# Side-chain replacements in a nanobody against a Spo0E like protein

The target was the Spo0E like sporulation regulatory protein from Bacilli.

Target sequence: MLGLLVSEREVKEIEYLIKRELEEILFDIEDSRIDSVVKDTMQQRYRVLYQLFRRIASHQDVLRYLPRDKLY

Starting nanobody, numbered sequentially along the chain: EVQLVESGGGLVKPGGSLRLSCAASGRTFGLNNMAWFRQAPGKEREFVSAISRFGRTLYADSVKGRFTISRDNAKNSLYLQMNSLRAEDTAVYYCAATTNVYGIRSEEAYEYWGQGTLVTVSS

Predicted complex (target, then binder):
Amino acid sequence: MLGLLVSEREVKEIEYLIKRELEEILFDIEDSRIDSVVKDTMQQRYRVLYQLFRRIASHQDVLRYLPRDKLY
Amino acid sequence: EVQLVESGGGLVKPGGSLRLSCAASGRTFGLNNMAWFRQAPGKEREFVSAISRFGRTLYADSVKGRFTISRDNAKNSLYLQMNSLRAEDTAVYYCAATTNVYGIRSEEAYEYWGQGTLVTVSS
């Protein structure tokens, strides 16, 4: 377990970066030509990022990005 | 609220090209994921292409390699460059917008729609 001390402004930047990456994963994972092994990796990455995101995100955003059981 | 107006449709021969435009007005164009759908006579409306607010693109398999979606947030505009057109591309093309992040290929995800522009590909 690693700890990180961040400023309020840094938290806002982290929130933006994670939000952007979550949306990009959701967009790309709908590409029917991507191999299922790659999609499984993308789904695992989404779950990790989402758990980090929910620690700093608004309640509305926590619900908006809530992962489905299977993203594809 | 977003208002969308498509243009650029017309009659073109097979193998030809057309460029569709979608002018958006209203609040916050840059916050929207954008898409093109199309509907041929007697058929259900189908997904053609989408571009995320961050610039990621998706294409239906039937158009990949022939169509290119793009956006210009400064001009509040969405584009579809259609090359190597075929008869089966004949349809009314619709511009659509949403802030939803899931279901980008489904028409149900899209909150705002234009009235459509007709593309006819015929000899």

Every structure and every effect on binding described here was predicted by computer, not measured.

## The CDR3 loop

The first variant changed the binder's V to I at position 101 and R to K at position 105, and predicted binding was improved. Isoleucine kept valine's packing against target E23, L26 and Y65 and also reached R64. Lysine preserved the contacts with target E30 and added a hydrogen bond to its backbone. Either the extra nonpolar surface or the new bond may have helped. This variant became the parent, the design on which further replacements were made.

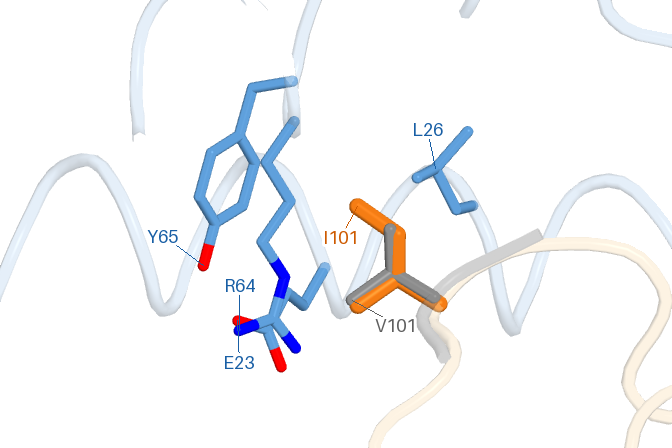
V to I at position 101, with the old side chain in gray, the new one in orange, and target E23, L26, R64 and Y65 in blue. The close-ups each come from a single predicted structure, whose polar contacts are dashed; some don't hold up in repeat predictions, and the text doesn't count them.

## CDR2 along the target helix

Replacing F with V at position 54 greatly reduced predicted binding. The phenyl ring had lain across target Y16, R20 and E23, whereas valine touched only E24, and the neighboring binder R53 lost its salt bridge to target E23. Long charged side chains have greasy stems that can support a flat ring, and valine was probably too small to cover them.

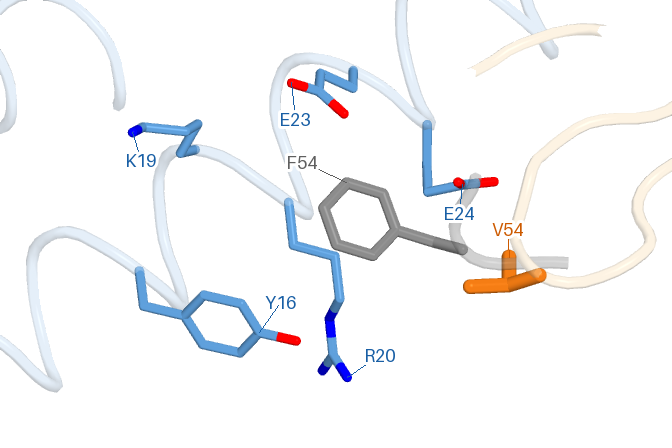
F to V at position 54, beside target Y16, R20, E23 and E24.

With F to R at position 54, predicted binding was also sharply reduced. Arginine packed against target R20 and E24 and formed a salt bridge with E21, but it gave up Y16 and E23. Binder R53 also ended up near the like charge of target R20. A new ion pair apparently could not make up for the ring, and the parent kept F54.

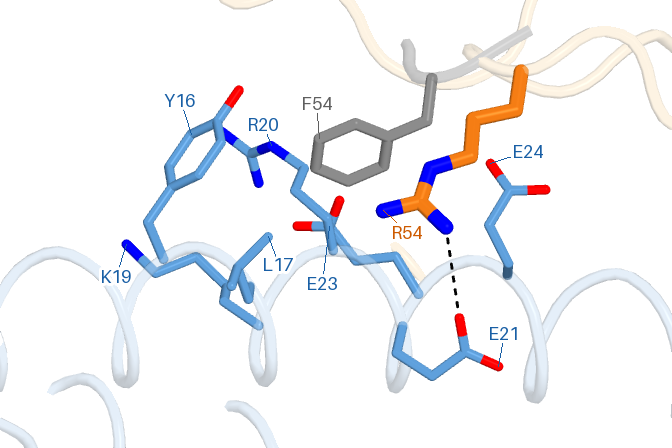
F to R at position 54, among target Y16, R20, E21, E23 and E24.

Further along CDR2, L to T at position 58 reduced predicted binding. Leucine had spanned target F27, E30 and D31, where the helix gave way to a loop. The shorter, more polar threonine reached only F27, which suggested that leucine's nonpolar reach was useful here.

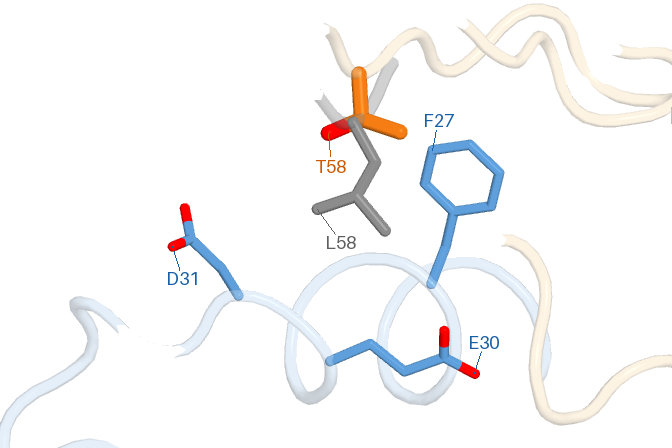
L to T at position 58, facing target F27, E30 and D31.

The next variant combined A to F at position 50 with L to Y at position 58, and its predicted binding was reduced. Both new rings touched target F27, and tyrosine hydrogen-bonded to D28, but leucine's packing against E30 and D31 was gone. Binder N33 and R56 also lost contact with target F27. The rings may have crowded their neighbors, though neither could be blamed alone.

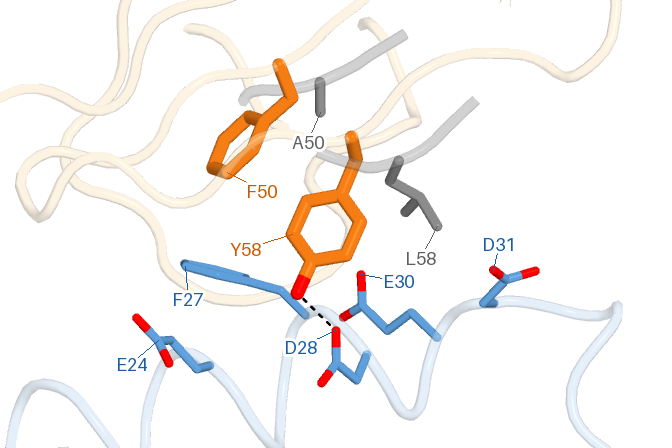
A to F at position 50 and L to Y at position 58, around target F27, D28, E30 and D31.

Pairing L to R at position 58 with I to V at position 104, in CDR3, likewise reduced predicted binding. Arginine made salt bridges to target D28 and D31, but it stopped packing against E30 and approached the positive charge of target R33. Valine kept isoleucine's contacts. Repulsion and lost packing plausibly outweighed the salt bridges, and the first variant remained the parent.

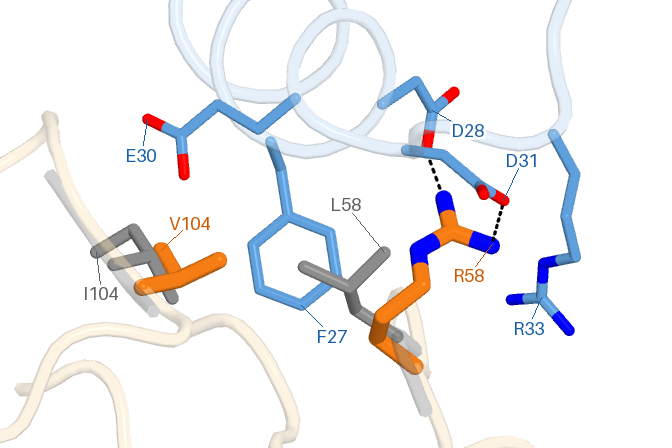
L to R at position 58 and I to V at position 104, with target F27, D28, E30, D31 and R33.

## CDR3 around target L26 and E30

When Y to V at position 102 was combined with K to Y at position 105, predicted binding was greatly reduced. Binder Y102 had rested against target L26 and R68 and hydrogen-bonded to the backbone of L66, while valine retained only L26. The new Y105 stayed on target E30 but lacked lysine's bond to its backbone. Losing the ring at 102 was a likely cause, although this variant did not separate the two replacements.

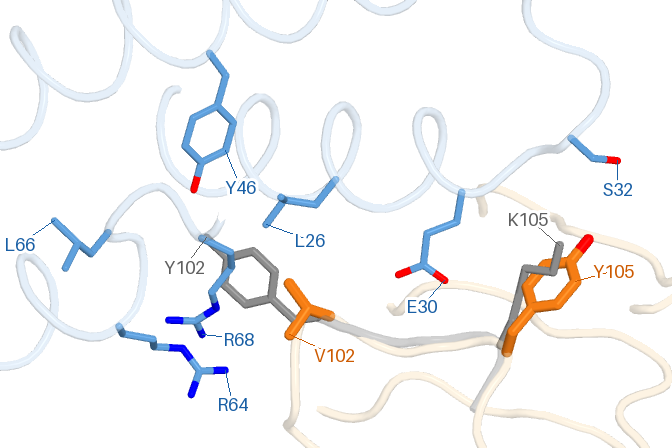
Y to V at position 102 and K to Y at position 105, near target L26, E30, L66 and R68.

A single replacement, Y to F at position 102, improved predicted binding. Removing the hydroxyl cost the hydrogen bond to the backbone of target L66, yet the ring still lay against L26 and R68. A hydroxyl must shed water to enter an interface, and here its bond may not have repaid that cost. The F102 variant became the parent.

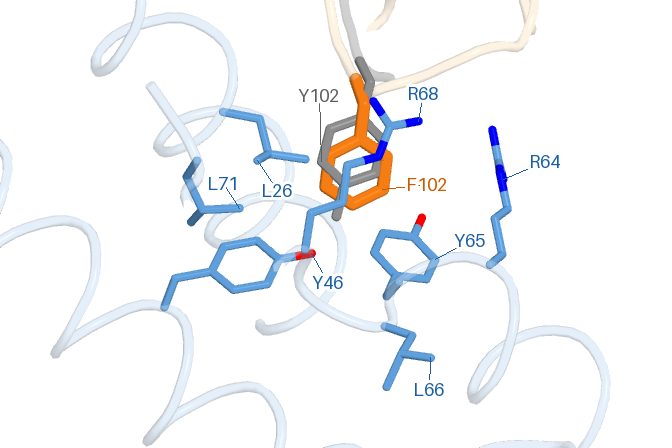
Y to F at position 102, surrounded by target L26, Y46, Y65, L66, R68 and L71.

Three replacements came together next: N to T at position 33 in CDR1, G to I at position 103 and I to V at position 104. Predicted binding was reduced. All three positions kept their contacts with target F27 or E30, so the local contacts did not explain the result. Elsewhere, binder R56 lost a salt bridge to target E24 and its packing against D28, but these were uncertain clues.

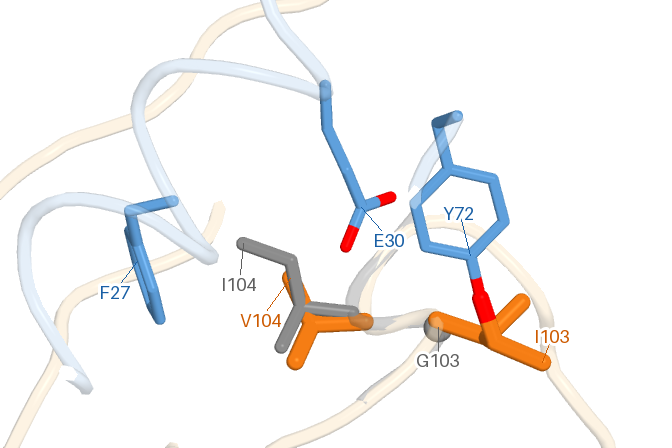
G to I at position 103 and I to V at position 104, with target F27, E30 and Y72.

On its own, I to V at position 104 left predicted binding essentially unchanged. Valine held on to target F27 and the backbone hydrogen bond with E30, and it also packed against E30. Binder R56 lost the same contacts as in the preceding variant, this time without evident cost. The earlier reduction therefore probably involved position 33, position 103 or the combination. The parent kept I104.

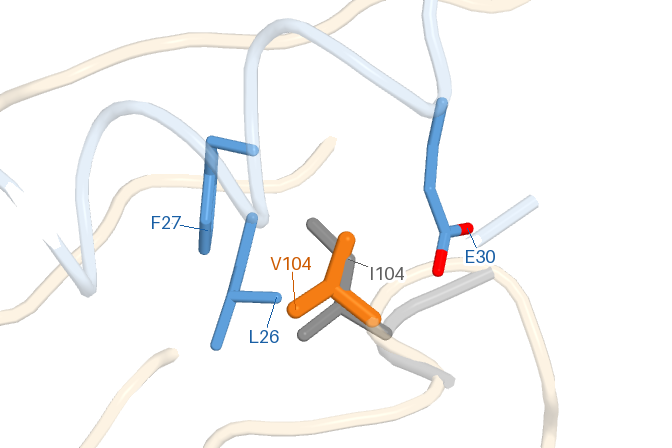
I to V at position 104, next to target L26, F27 and E30.

A variant carrying L to M at position 58, F to W at position 102 and I to H at position 104 showed reduced predicted binding. Methionine kept target F27 and E30 but let go of D31. Tryptophan, despite its size, found no partners beyond target L26 and R68, while histidine added packing and a hydrogen bond with E30. Poorer fit at 58 or 102, or a polar ring beside target F27, could each have been responsible.

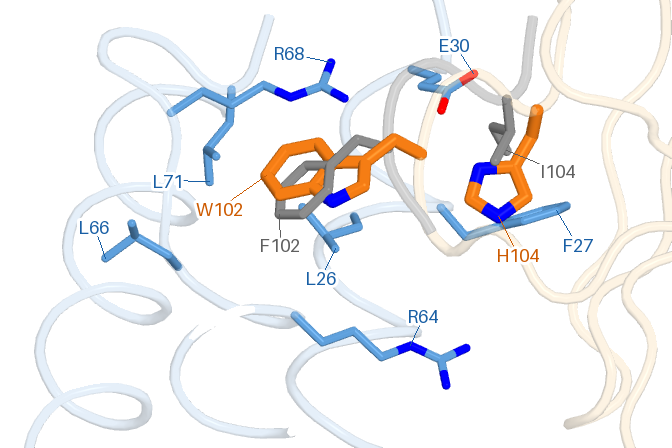
F to W at position 102 and I to H at position 104, against target L26, F27, E30 and R68.

## The loops around target E23

Together, R to Q at position 53, I to V at position 101 and G to I at position 103 improved predicted binding. Binder R53 had formed a salt bridge with target E23 but sat near the like charge of R64. Neutral glutamine hydrogen-bonded to E23 and packed against it without that repulsion. The restored V101 kept target L26, R64 and Y65 but not E23, and I103 lost glycine's backbone bond to target E30 without finding a stable partner.

Other binder residues gained contacts: N32 with target E23, F54 with target K19, and F102 with target Y46. Relief of repulsion may have let the loops settle more closely, but no single replacement could be credited. All three were carried into the new parent.

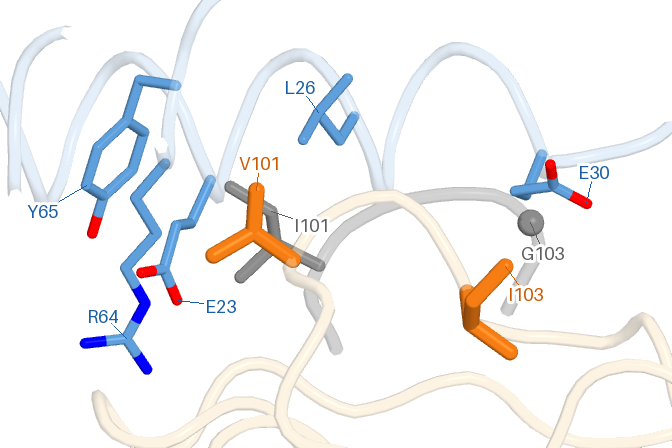
I to V at position 101 and G to I at position 103, with target E23, L26, E30, R64 and Y65.

The following variant took N to D at position 33, F to R at position 54 and R to N at position 56, and predicted binding was severely reduced. The nanobody could not be placed reliably on the target, so its new contacts were unknown. In the parent, N33 had touched target F27, F54 had covered the helix, and R56 had formed salt bridges with target E24 and D28. Arginine at 54 had already been costly alone, and the other replacements may have compounded the loss.

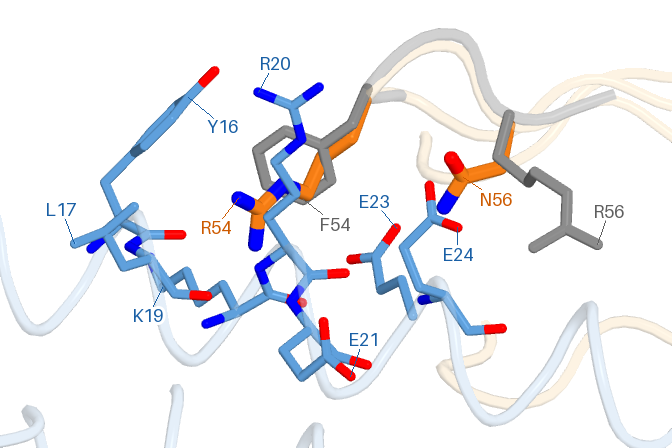
F to R at position 54 and R to N at position 56, laid onto the parent's pose beside target Y16, R20, E23 and E24.

## CDR1 and CDR3

Combining N to Q at position 33 with F to Y at position 102 reduced predicted binding. Glutamine still touched target F27. In this parent, F102 nestled among target L26, Y46, Y65, L66, P67, R68 and L71. Tyrosine hydrogen-bonded to Y46 and the backbones of Y65 and L66, but packed only against L26, Y65 and R68. Although Q33 may have contributed, the result agreed with the earlier preference for phenylalanine.

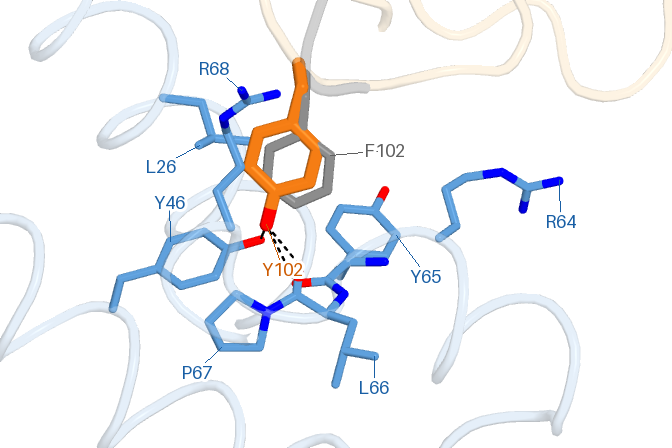
F to Y at position 102, amid target L26, Y46, Y65, L66, P67 and R68.

After T to Q at position 99 and N to D at position 100, predicted binding was about the same. Glutamine, like threonine, only grazed target R64. Aspartate formed a salt bridge with target R68 where asparagine had had no lasting partner. Ion pairs at an interface's edge compete with water, which may explain the lack of benefit. The parent was retained.

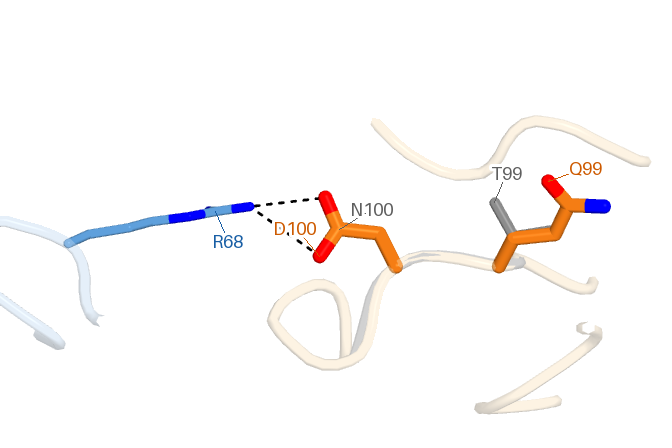
T to Q at position 99 and N to D at position 100, with target R68.

Changing I to Y at position 104 reduced predicted binding by a large margin. Isoleucine had fitted against target L26, F27 and E30, whereas tyrosine merely brushed E30. Binder I103 now met target F27, but V101 lost target L26 and F102 lost target Y46 and Y65. The ring was probably too large for the site and disturbed the rest of the loop.

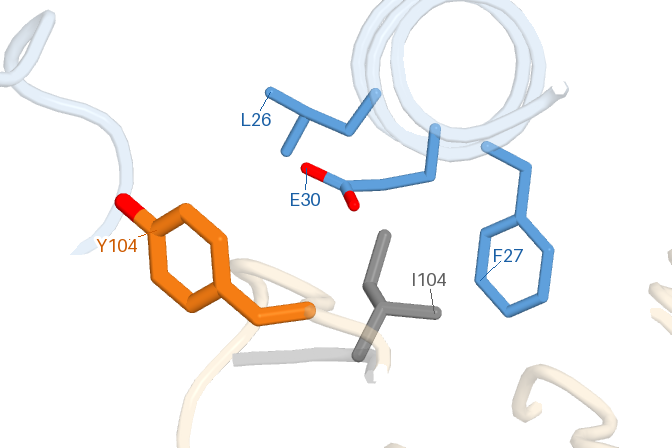
I to Y at position 104, beside target L26, F27 and E30.

With G to P at position 30 and N to D at position 100, predicted binding was effectively unchanged. Glycine in CDR1 had only skimmed target R64, and proline made no persistent contact. Binder D100 again paired with target R68 without an evident gain for the variant, and neither replacement was kept.

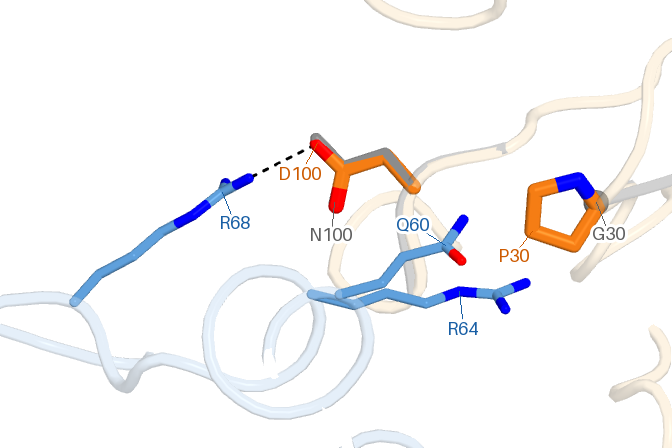
G to P at position 30 and N to D at position 100, with target Q60, R64 and R68.

## The whole interface

The best design was the parent that emerged from the replacements at positions 53, 101 and 103. Its predicted binding was greatly improved over the start, and its interface was modelled with confidence. Because position 101 had returned to valine, the net replacements were R to Q at position 53, Y to F at position 102, G to I at position 103 and R to K at position 105.

Final nanobody: EVQLVESGGGLVKPGGSLRLSCAASGRTFGLNNMAWFRQAPGKEREFVSAISQFGRTLYADSVKGRFTISRDNAKNSLYLQMNSLRAEDTAVYYCAATTNVFIIKSEEAYEYWGQGTLVTVSS

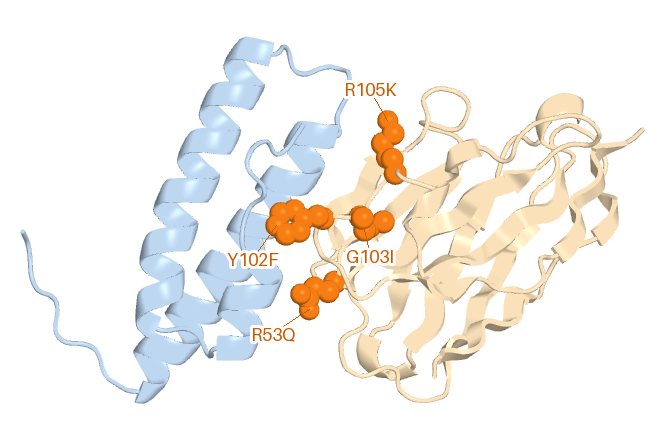
The whole final complex, with the target in pale blue, the binder in pale orange and the side chains that differ from the start as orange spheres.

The predictions favored a binder anchored by two phenyl rings: F54 across target Y16, K19, R20 and E23, and F102 among target L26, Y46 and the stretch from Y65 to L71. Around target F27 and E30 they favored medium aliphatic side chains, with leucine at 58 and isoleucine or valine at 104. Valine or isoleucine at 101 covered target L26, R64 and Y65.

The favored design supported this packing with R56 on the acidic target E24 and D28, neutral N32 and Q53 on target E23, and K105 on target E30, though none of these was tested alone. An added salt bridge to target R68 brought no clear benefit.

The clearest things to avoid were a small or charged residue in place of the ring at 54, a short polar residue at 58, a hydroxyl on the ring at 102 and a bulky ring at 104. Combined variants also cautioned against shrinking 102 or crowding target F27 with aromatics. On this target, the predictions generally favored well-fitted nonpolar packing over hydrogen bonds or salt bridges gained at its expense.